Researcher: How does a small protein grip a mostly helical surface where charged side chains and histidines lie among hydrophobic ones? Burying the greasy groups is useful, but polar groups that lose their water need new partners. That is the problem at this site on a DUF7344 domain-containing protein from Natronococcus.

The target sequence is: MAPNHDVSDAVDGLHDVCSHRTRRRLLRVLRTRSETTLEDVAAELAEGGDDTQARERARIEVALYHCHLPKMADRDVIEYDSESGRIRTTEATRVAWRLLQAREEAIRSNRDDDR

The starting minibinder, 75 residues long, is: SNAESFAQEAALLVLVDRFGFDAVLRATVSFSADRRRRPPVVRARGLVEGYSAVVTVKIEGRTMTIRIYSEPAPQ

Predicted complex (target, then binder):
Amino acid sequence: MAPNHDVSDAVDGLHDVCSHRTRRRLLRVLRTRSETTLEDVAAELAEGGDDTQARERARIEVALYHCHLPKMADRDVIEYDSESGRIRTTEATRVAWRLLQAREEAIRSNRDDDR
Amino acid sequence: SNAESFAQEAALLVLVDRFGFDAVLRATVSFSADRRRRPPVVRARGLVEGYSAVVTVKIEGRTMTIRIYSEPAPQ
């Protein structure tokens, strides 16, 4: 699949990637490492350690596998191998981090602290 | 959009409830949205353990209506 080289479409795609909480949390994980796996991300995003946590982890895994990782890969924000579960950063990940930072700064200046 | 991703996640959870986590993780699932309708309708189509399943998610304000239909897949 060829990357989208139209600057307007590429910027819209990055904003769409950053528009969902699970994708924002994945982007934050990727700041600490350039390579990870779907399983490791799901475990990290699912906090706690009991069996209730295992159900939450499963929910996150399904959502990552079928929804979020494919969307982010389509926008070249990540490289994702669905067979191995491997996730790697790309050049576009850095742009996504900048958009995420700008979003967080705008939210803090315009809202209370409950987000 | 954020609403479509939320509907997709809801559709995936319905598939998990019907077929189990492992089956859905291994399944082929595709999504579409019918924006000609008001409100927009999101569909998830899955081939899950030999079943053809369609989950339709309709969001109206704060309410989400979900329907699932499945049948054995043709060979």

Modeller: The structures and binding effects here are all computed, and only experiments could confirm them. Each trial is compared with the current lead, the best design so far. At first that is the starting design, which has no reliable placement on the target.

Researcher: What happens with Leu25 to Trp, in the binder's second helix?

Modeller: Predicted binding is weaker. Tryptophan is much bulkier than leucine, but neither version docks convincingly, so contacts cannot explain the loss.

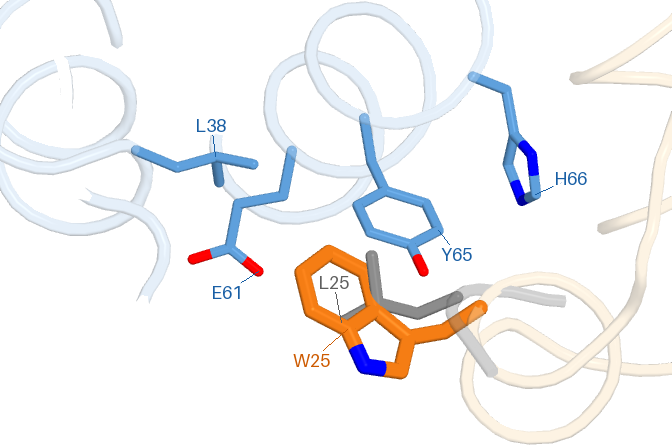
Leu25 to Trp, with the old side chain gray, the new one orange, and target residues Leu38, Glu61, Tyr65 and His66 blue. Only one of the repeated predictions is pictured each time, with dashes for its possible hydrogen bonds; only those that persist from model to model count as bonds in the text.

Researcher: And Glu9 to Ser, in the first helix?

Modeller: That swap is computed to be unfavorable. It removes a negative charge and shortens the side chain, though with both placements uncertain, no lost partner can be named.

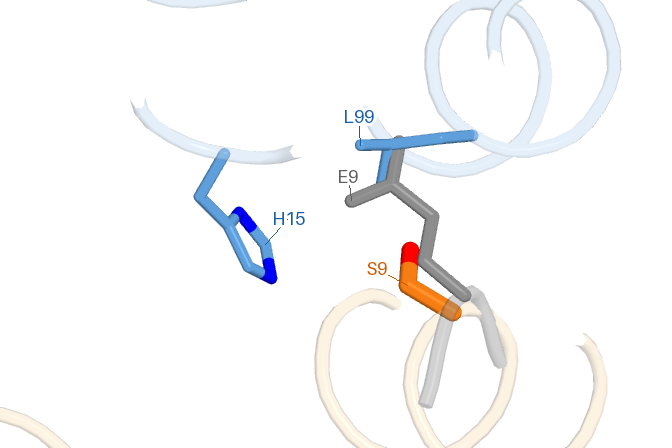
Glu9 to Ser with target His15 and Leu99, the old binder laid onto the new pose.

Researcher: What about Leu25 to Phe?

Modeller: Predicted binding is essentially unchanged. This variant does have a defined placement, with Phe25 resting against target Tyr65 and its backbone hydrogen bonding to target His66. Aromatic rings are plausible neighbors, but the pairing brings no clear advantage, and leucine stays.

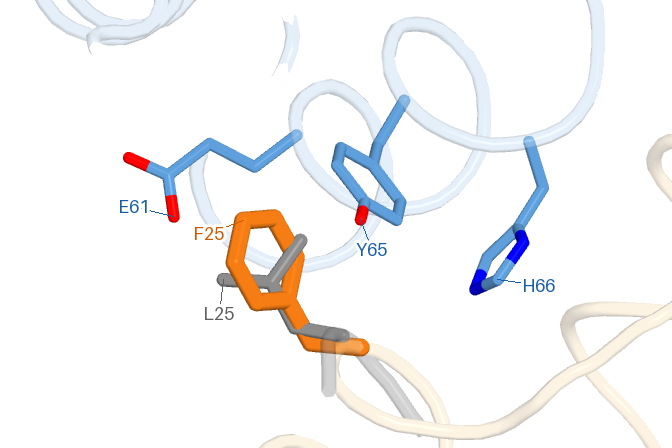
Leu25 to Phe with target Glu61, Tyr65 and His66.

Researcher: How does Ala27 to Asn fare, in the loop after the second helix?

Modeller: It comes out behind in the prediction. A small nonpolar side chain gains a polar amide, but there is no trustworthy pose to show why that hurts.

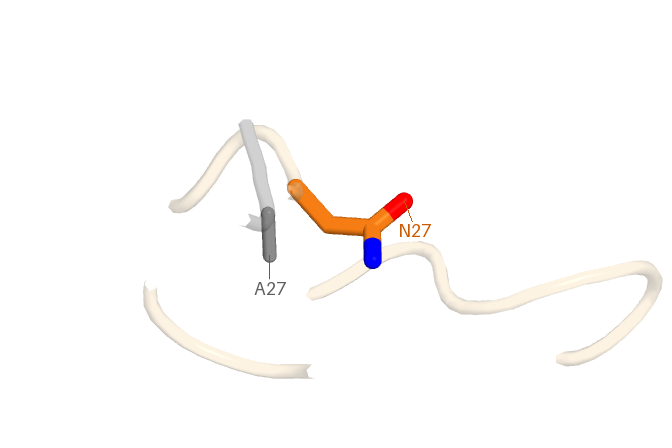
Ala27 to Asn, with no target residue near enough to draw.

Researcher: And Leu12 to Ile, in the first helix?

Modeller: Predicted binding is reduced. Isoleucine branches next to the backbone and generally suits helices less well than leucine. That might contribute, although neither design offers dependable contacts.

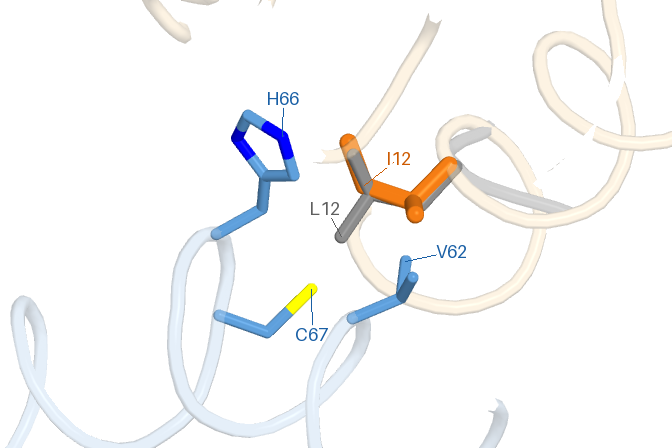
Leu12 to Ile with target Val62, His66 and Cys67, the old binder laid onto the new pose.

Researcher: What does Leu13 to Val do, one position along?

Modeller: It comes out about level in the prediction. The variant settles into a pose with Val13 against target Arg59, while the leucine's partners in the starting design are unknown. The swap is not kept.

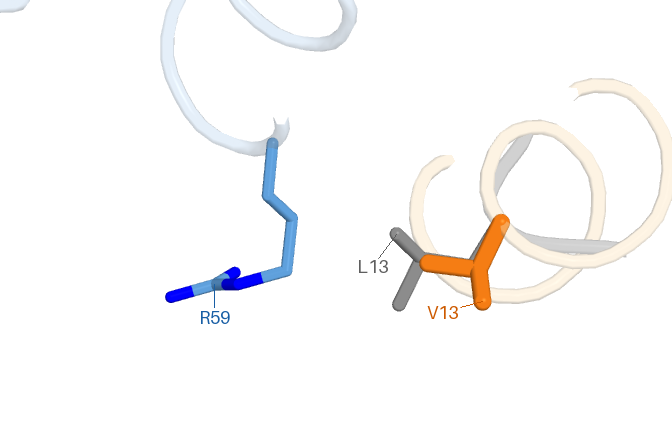
Leu13 to Val beside target Arg59.

Researcher: What about Val29 to His, in the first strand?

Modeller: This is computed to be unfavorable. Valine suits strands well, and a polar ring may fit less comfortably, but the docking is too uncertain to tell.

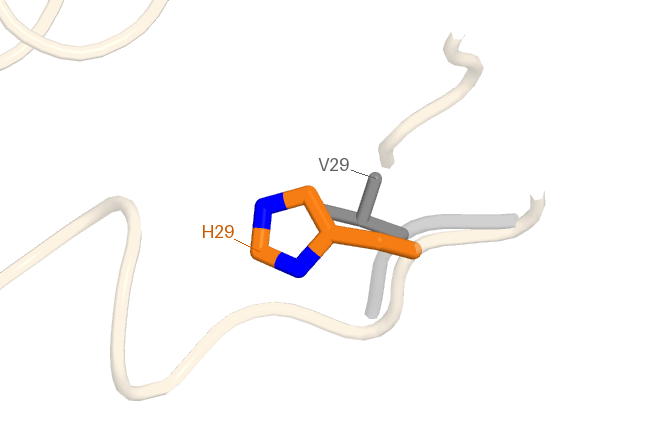
Val29 to His, the old binder laid onto the new pose, with no target residue in drawing range.

Researcher: And Ser5 to Tyr in the first helix, together with Val24 to Thr in the second?

Modeller: The pair comes out behind in the prediction. One swap adds a large ring, and the other replaces a methyl with a hydroxyl. There is no settled pose, and their effects cannot be separated.

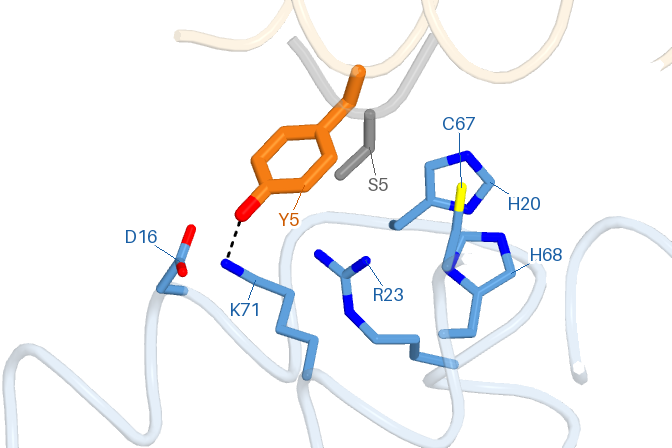
Ser5 to Tyr with target Asp16, His20, Arg23, Cys67, His68 and Lys71.

Researcher: How about Val29 to Lys?

Modeller: Predicted binding is weaker, again without usable contacts. Since histidine also loses here, the position may prefer a compact, hydrophobic strand former. The starting design remains the current lead.

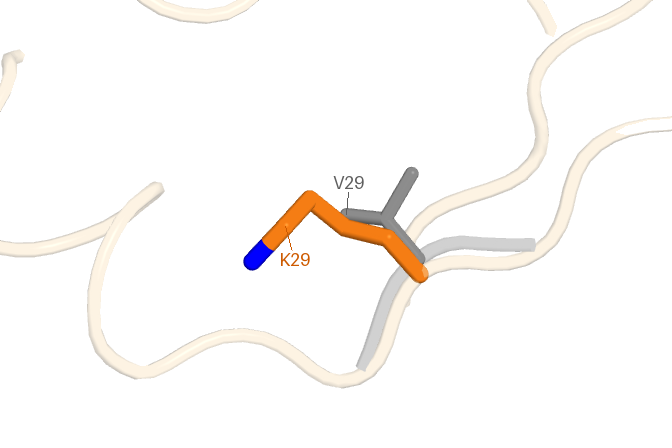
Val29 to Lys, the old binder laid onto the new pose, with no target residue close enough to show.

Researcher: What happens with Phe21 to Arg, in the second helix?

Modeller: The modelled interface improves greatly, and this becomes the current lead. The previously unplaced binder now has a defined pose, in which Arg21 lies against target Ala58 and forms a salt bridge with target Glu61. Arginine offers a hydrocarbon stem for packing and a positive tip for the carboxylate. Phenylalanine can supply only the packing, so the charge pair probably helps fix the binder's position.

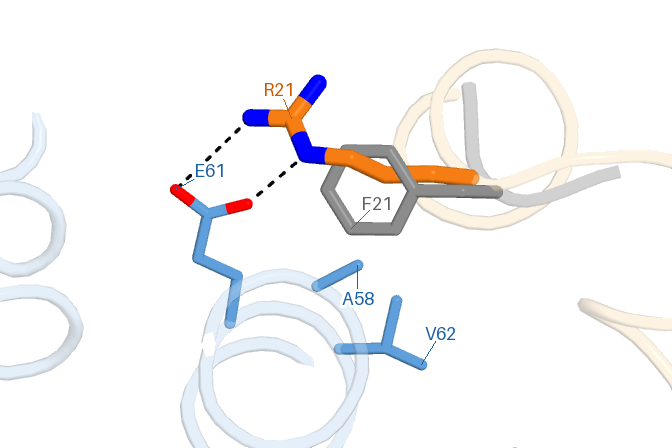
Phe21 to Arg with target Ala58, Glu61 and Val62.

Researcher: And Arg21 to Ile, at that same position?

Modeller: Predicted binding is reduced. Isoleucine keeps the contact with target Ala58 and reaches target Val62, but the salt bridge to Glu61 is gone. Hydrophobic contact apparently does not make up for the charge pair, so arginine stays.

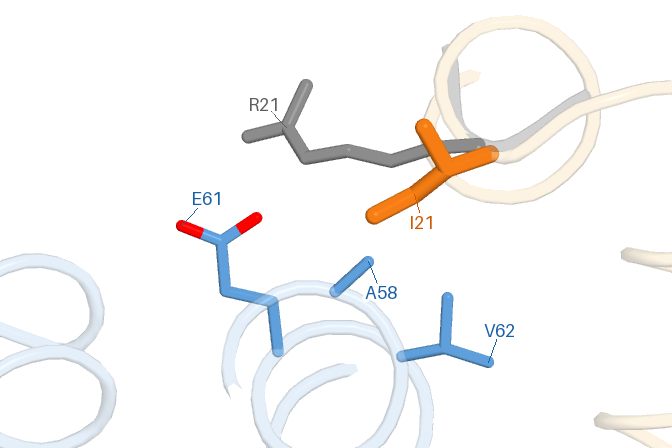
Arg21 to Ile with target Ala58, Glu61 and Val62.

Researcher: What about Ser1 to His, at the binder's amino terminus, along with Glu9 to Ser?

Modeller: The modelled interface deteriorates sharply, and the binder loses its defined placement. In the current lead, the Ser1 backbone hydrogen bonds to target Asp16, while Glu9 hydrogen bonds to target His20 and His68 and lies against the latter. Serine is probably too short to do the glutamate's job. That fits the earlier loss with Glu9 to Ser alone, but His1 may share the blame here.

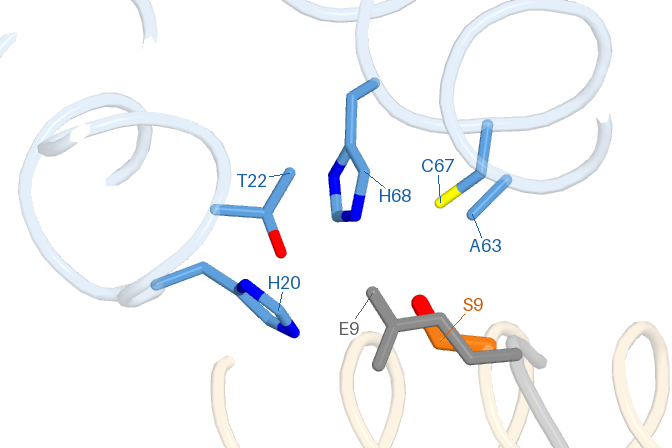
Glu9 to Ser with target His20, Thr22, Ala63, Cys67 and His68.

Researcher: How does Gln8 to Trp fare, in the first helix?

Modeller: It comes out behind in the prediction. Both side chains meet target Cys67, but with tryptophan the binder's neighboring Glu9 no longer packs against target His68. The large ring may shift this stretch of helix, so that the cost appears next door.

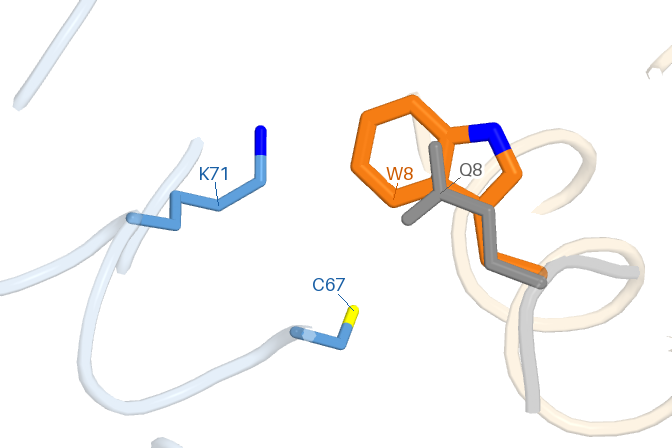
Gln8 to Trp with target Cys67 and Lys71.

Researcher: And Phe31 to Thr, in the first strand?

Modeller: Predicted binding is much weaker. Phe31 only grazes target His66, and threonine makes no consistent contact with the target. So small a lost contact hardly explains so large an effect. The ring may also support the binder's own fold, but that is conjecture.

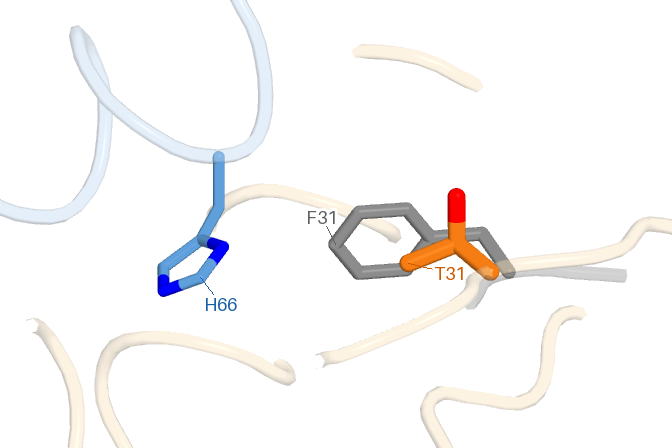
Phe31 to Thr near target His66.

Researcher: What does Leu13 to Ala do?

Modeller: Predicted binding is improved, and Ala13 joins Arg21 in the current lead. Leucine presses against target Arg59, whereas alanine just brushes it. Less bulk may leave that long, charged side chain more room, and alanine also favors helices. Valine, which made no clear difference in the starting design, removes less bulk and is a poorer helix former.

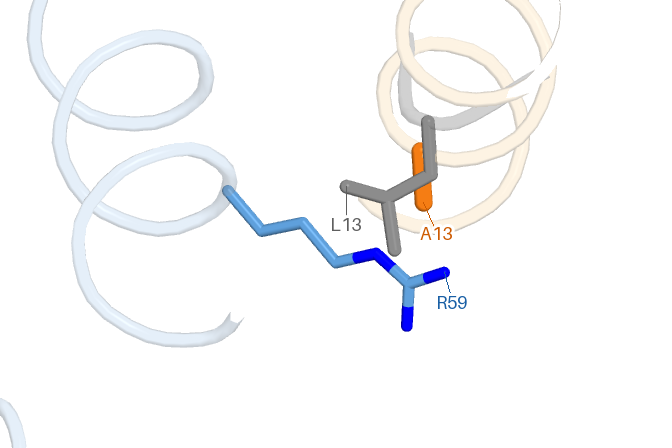
Leu13 to Ala beside target Arg59.

Researcher: And Leu25 to Ala?

Modeller: That is computed to be strongly unfavorable. Leu25 nestles against target Val62 and Tyr65, and with alanine the binder has no dependable pose. A methyl group probably cannot cover this hydrophobic patch. In the starting design phenylalanine is tolerated and tryptophan loses, which suggests a need for substantial bulk, within limits. Leucine stays.

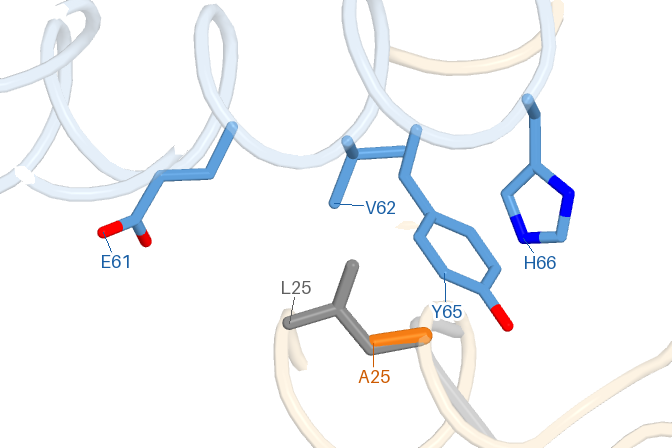
Leu25 to Ala with target Glu61, Val62, Tyr65 and His66, the variant laid onto the earlier design's pose.

Researcher: What about Asn2 to Asp together with Phe6 to Ser, both in the first helix?

Modeller: The pair comes out ahead in the prediction, and both swaps enter the current lead. Asn2 sits against target Ser19, whereas Asp2 only skims target Ser19 and His20. At position 6, a glancing contact between phenylalanine and His20 becomes a hydrogen bond from serine. Giving that histidine a polar partner could explain the gain, but the added negative charge may matter too, and neither swap is tested alone.

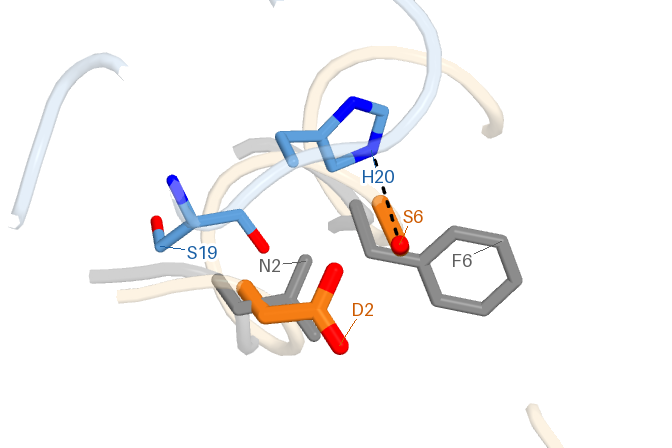
Asn2 to Asp and Phe6 to Ser with target Ser19 and His20.

Researcher: And Asp2 to Leu combined with Val24 to Asn?

Modeller: Predicted binding is greatly reduced, and the placement becomes uncertain. Asp2 has only its light contacts with target Ser19 and His20, while Val24 packs against target Val62 and hydrogen bonds through its backbone to target His66. A polar amide at that hydrophobic contact is a plausible cause, although the change at position 2 could contribute. Neither swap is kept.

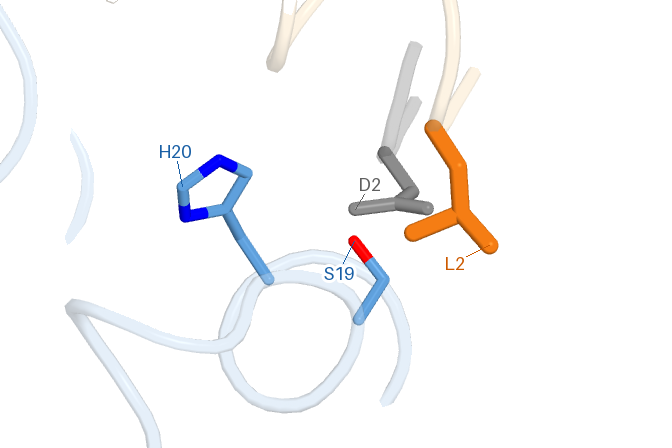
Asp2 to Leu with target Ser19 and His20, the variant laid onto the earlier design's pose.

Researcher: What happens with Ser5 to Phe?

Modeller: The modelled interface deteriorates. Ser5 lies against target His20 and hydrogen bonds to target Arg23. Phenylalanine keeps His20 and reaches target His68 and Lys71, but gives up the hydrogen bond, and binder Glu9 loses its packing against target Ala63 and His68. As with tryptophan at position 8, a large ring seems to make room for itself at the glutamate's expense.

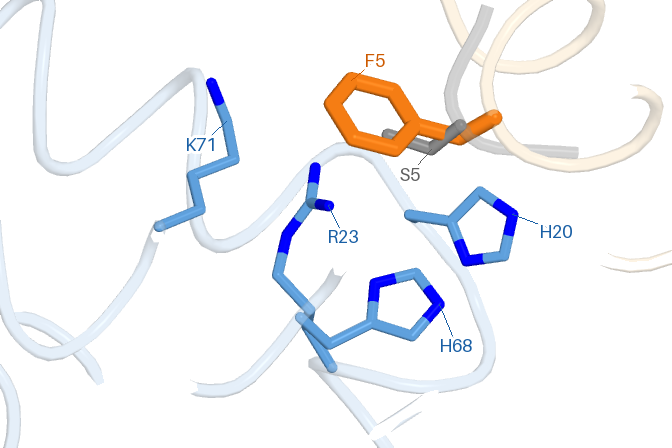
Ser5 to Phe with target His20, Arg23, His68 and Lys71.

Researcher: Which design is best overall?

Modeller: The one carrying Phe21 to Arg, Leu13 to Ala, Asn2 to Asp and Phe6 to Ser. Its predicted binding is much stronger than the starting design's, and its interface is modelled with confidence.

Its sequence is: SDAESSAQEAALAVLVDRFGRDAVLRATVSFSADRRRRPPVVRARGLVEGYSAVVTVKIEGRTMTIRIYSEPAPQ

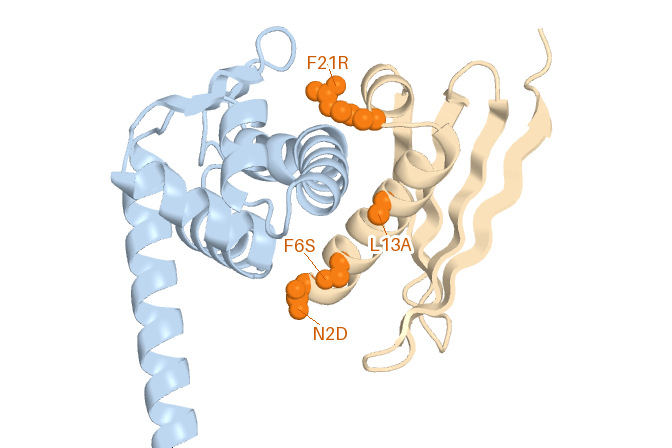
The whole final complex, with the target pale blue, the binder pale orange, and side chains that differ from the start as orange spheres.

Researcher: So what does this target want from a binder?

Modeller: The predictions favor a hydrophobic center with matched polar partners around it. Binder Leu12, Val16, Val24 and Leu25 gather around target Val62, with Leu25 also covering Tyr65. Binder Leu12, Val29 and Phe31 lie against target His66, which hydrogen bonds to the Val24 backbone.

Beside that center, they favor complementary charges: binder Arg21 for target Glu61, and binder Asp17 for target Arg59, with a small residue at position 13. The roles of Val16 and Asp17 rest on the modelled structure alone, since no trial changes them.

Along the start of the binder, they favor hydrogen bonding. The Ser1 backbone meets target Asp16, and serines at positions 5 and 6 meet target Arg23 and His20, respectively. In the final model, the longer Glu9 reaches target Thr22 and His68, while Gln8 rests against target Cys67.

The predictions disfavor large rings at binder positions 5 and 8, shortening Glu9, isoleucine at 12, a hydrophobic residue at 21, alanine or tryptophan at 25, and the polar replacements tried at 29 and 31. Polar residues at 24 also look unpromising, though they appear only in paired swaps.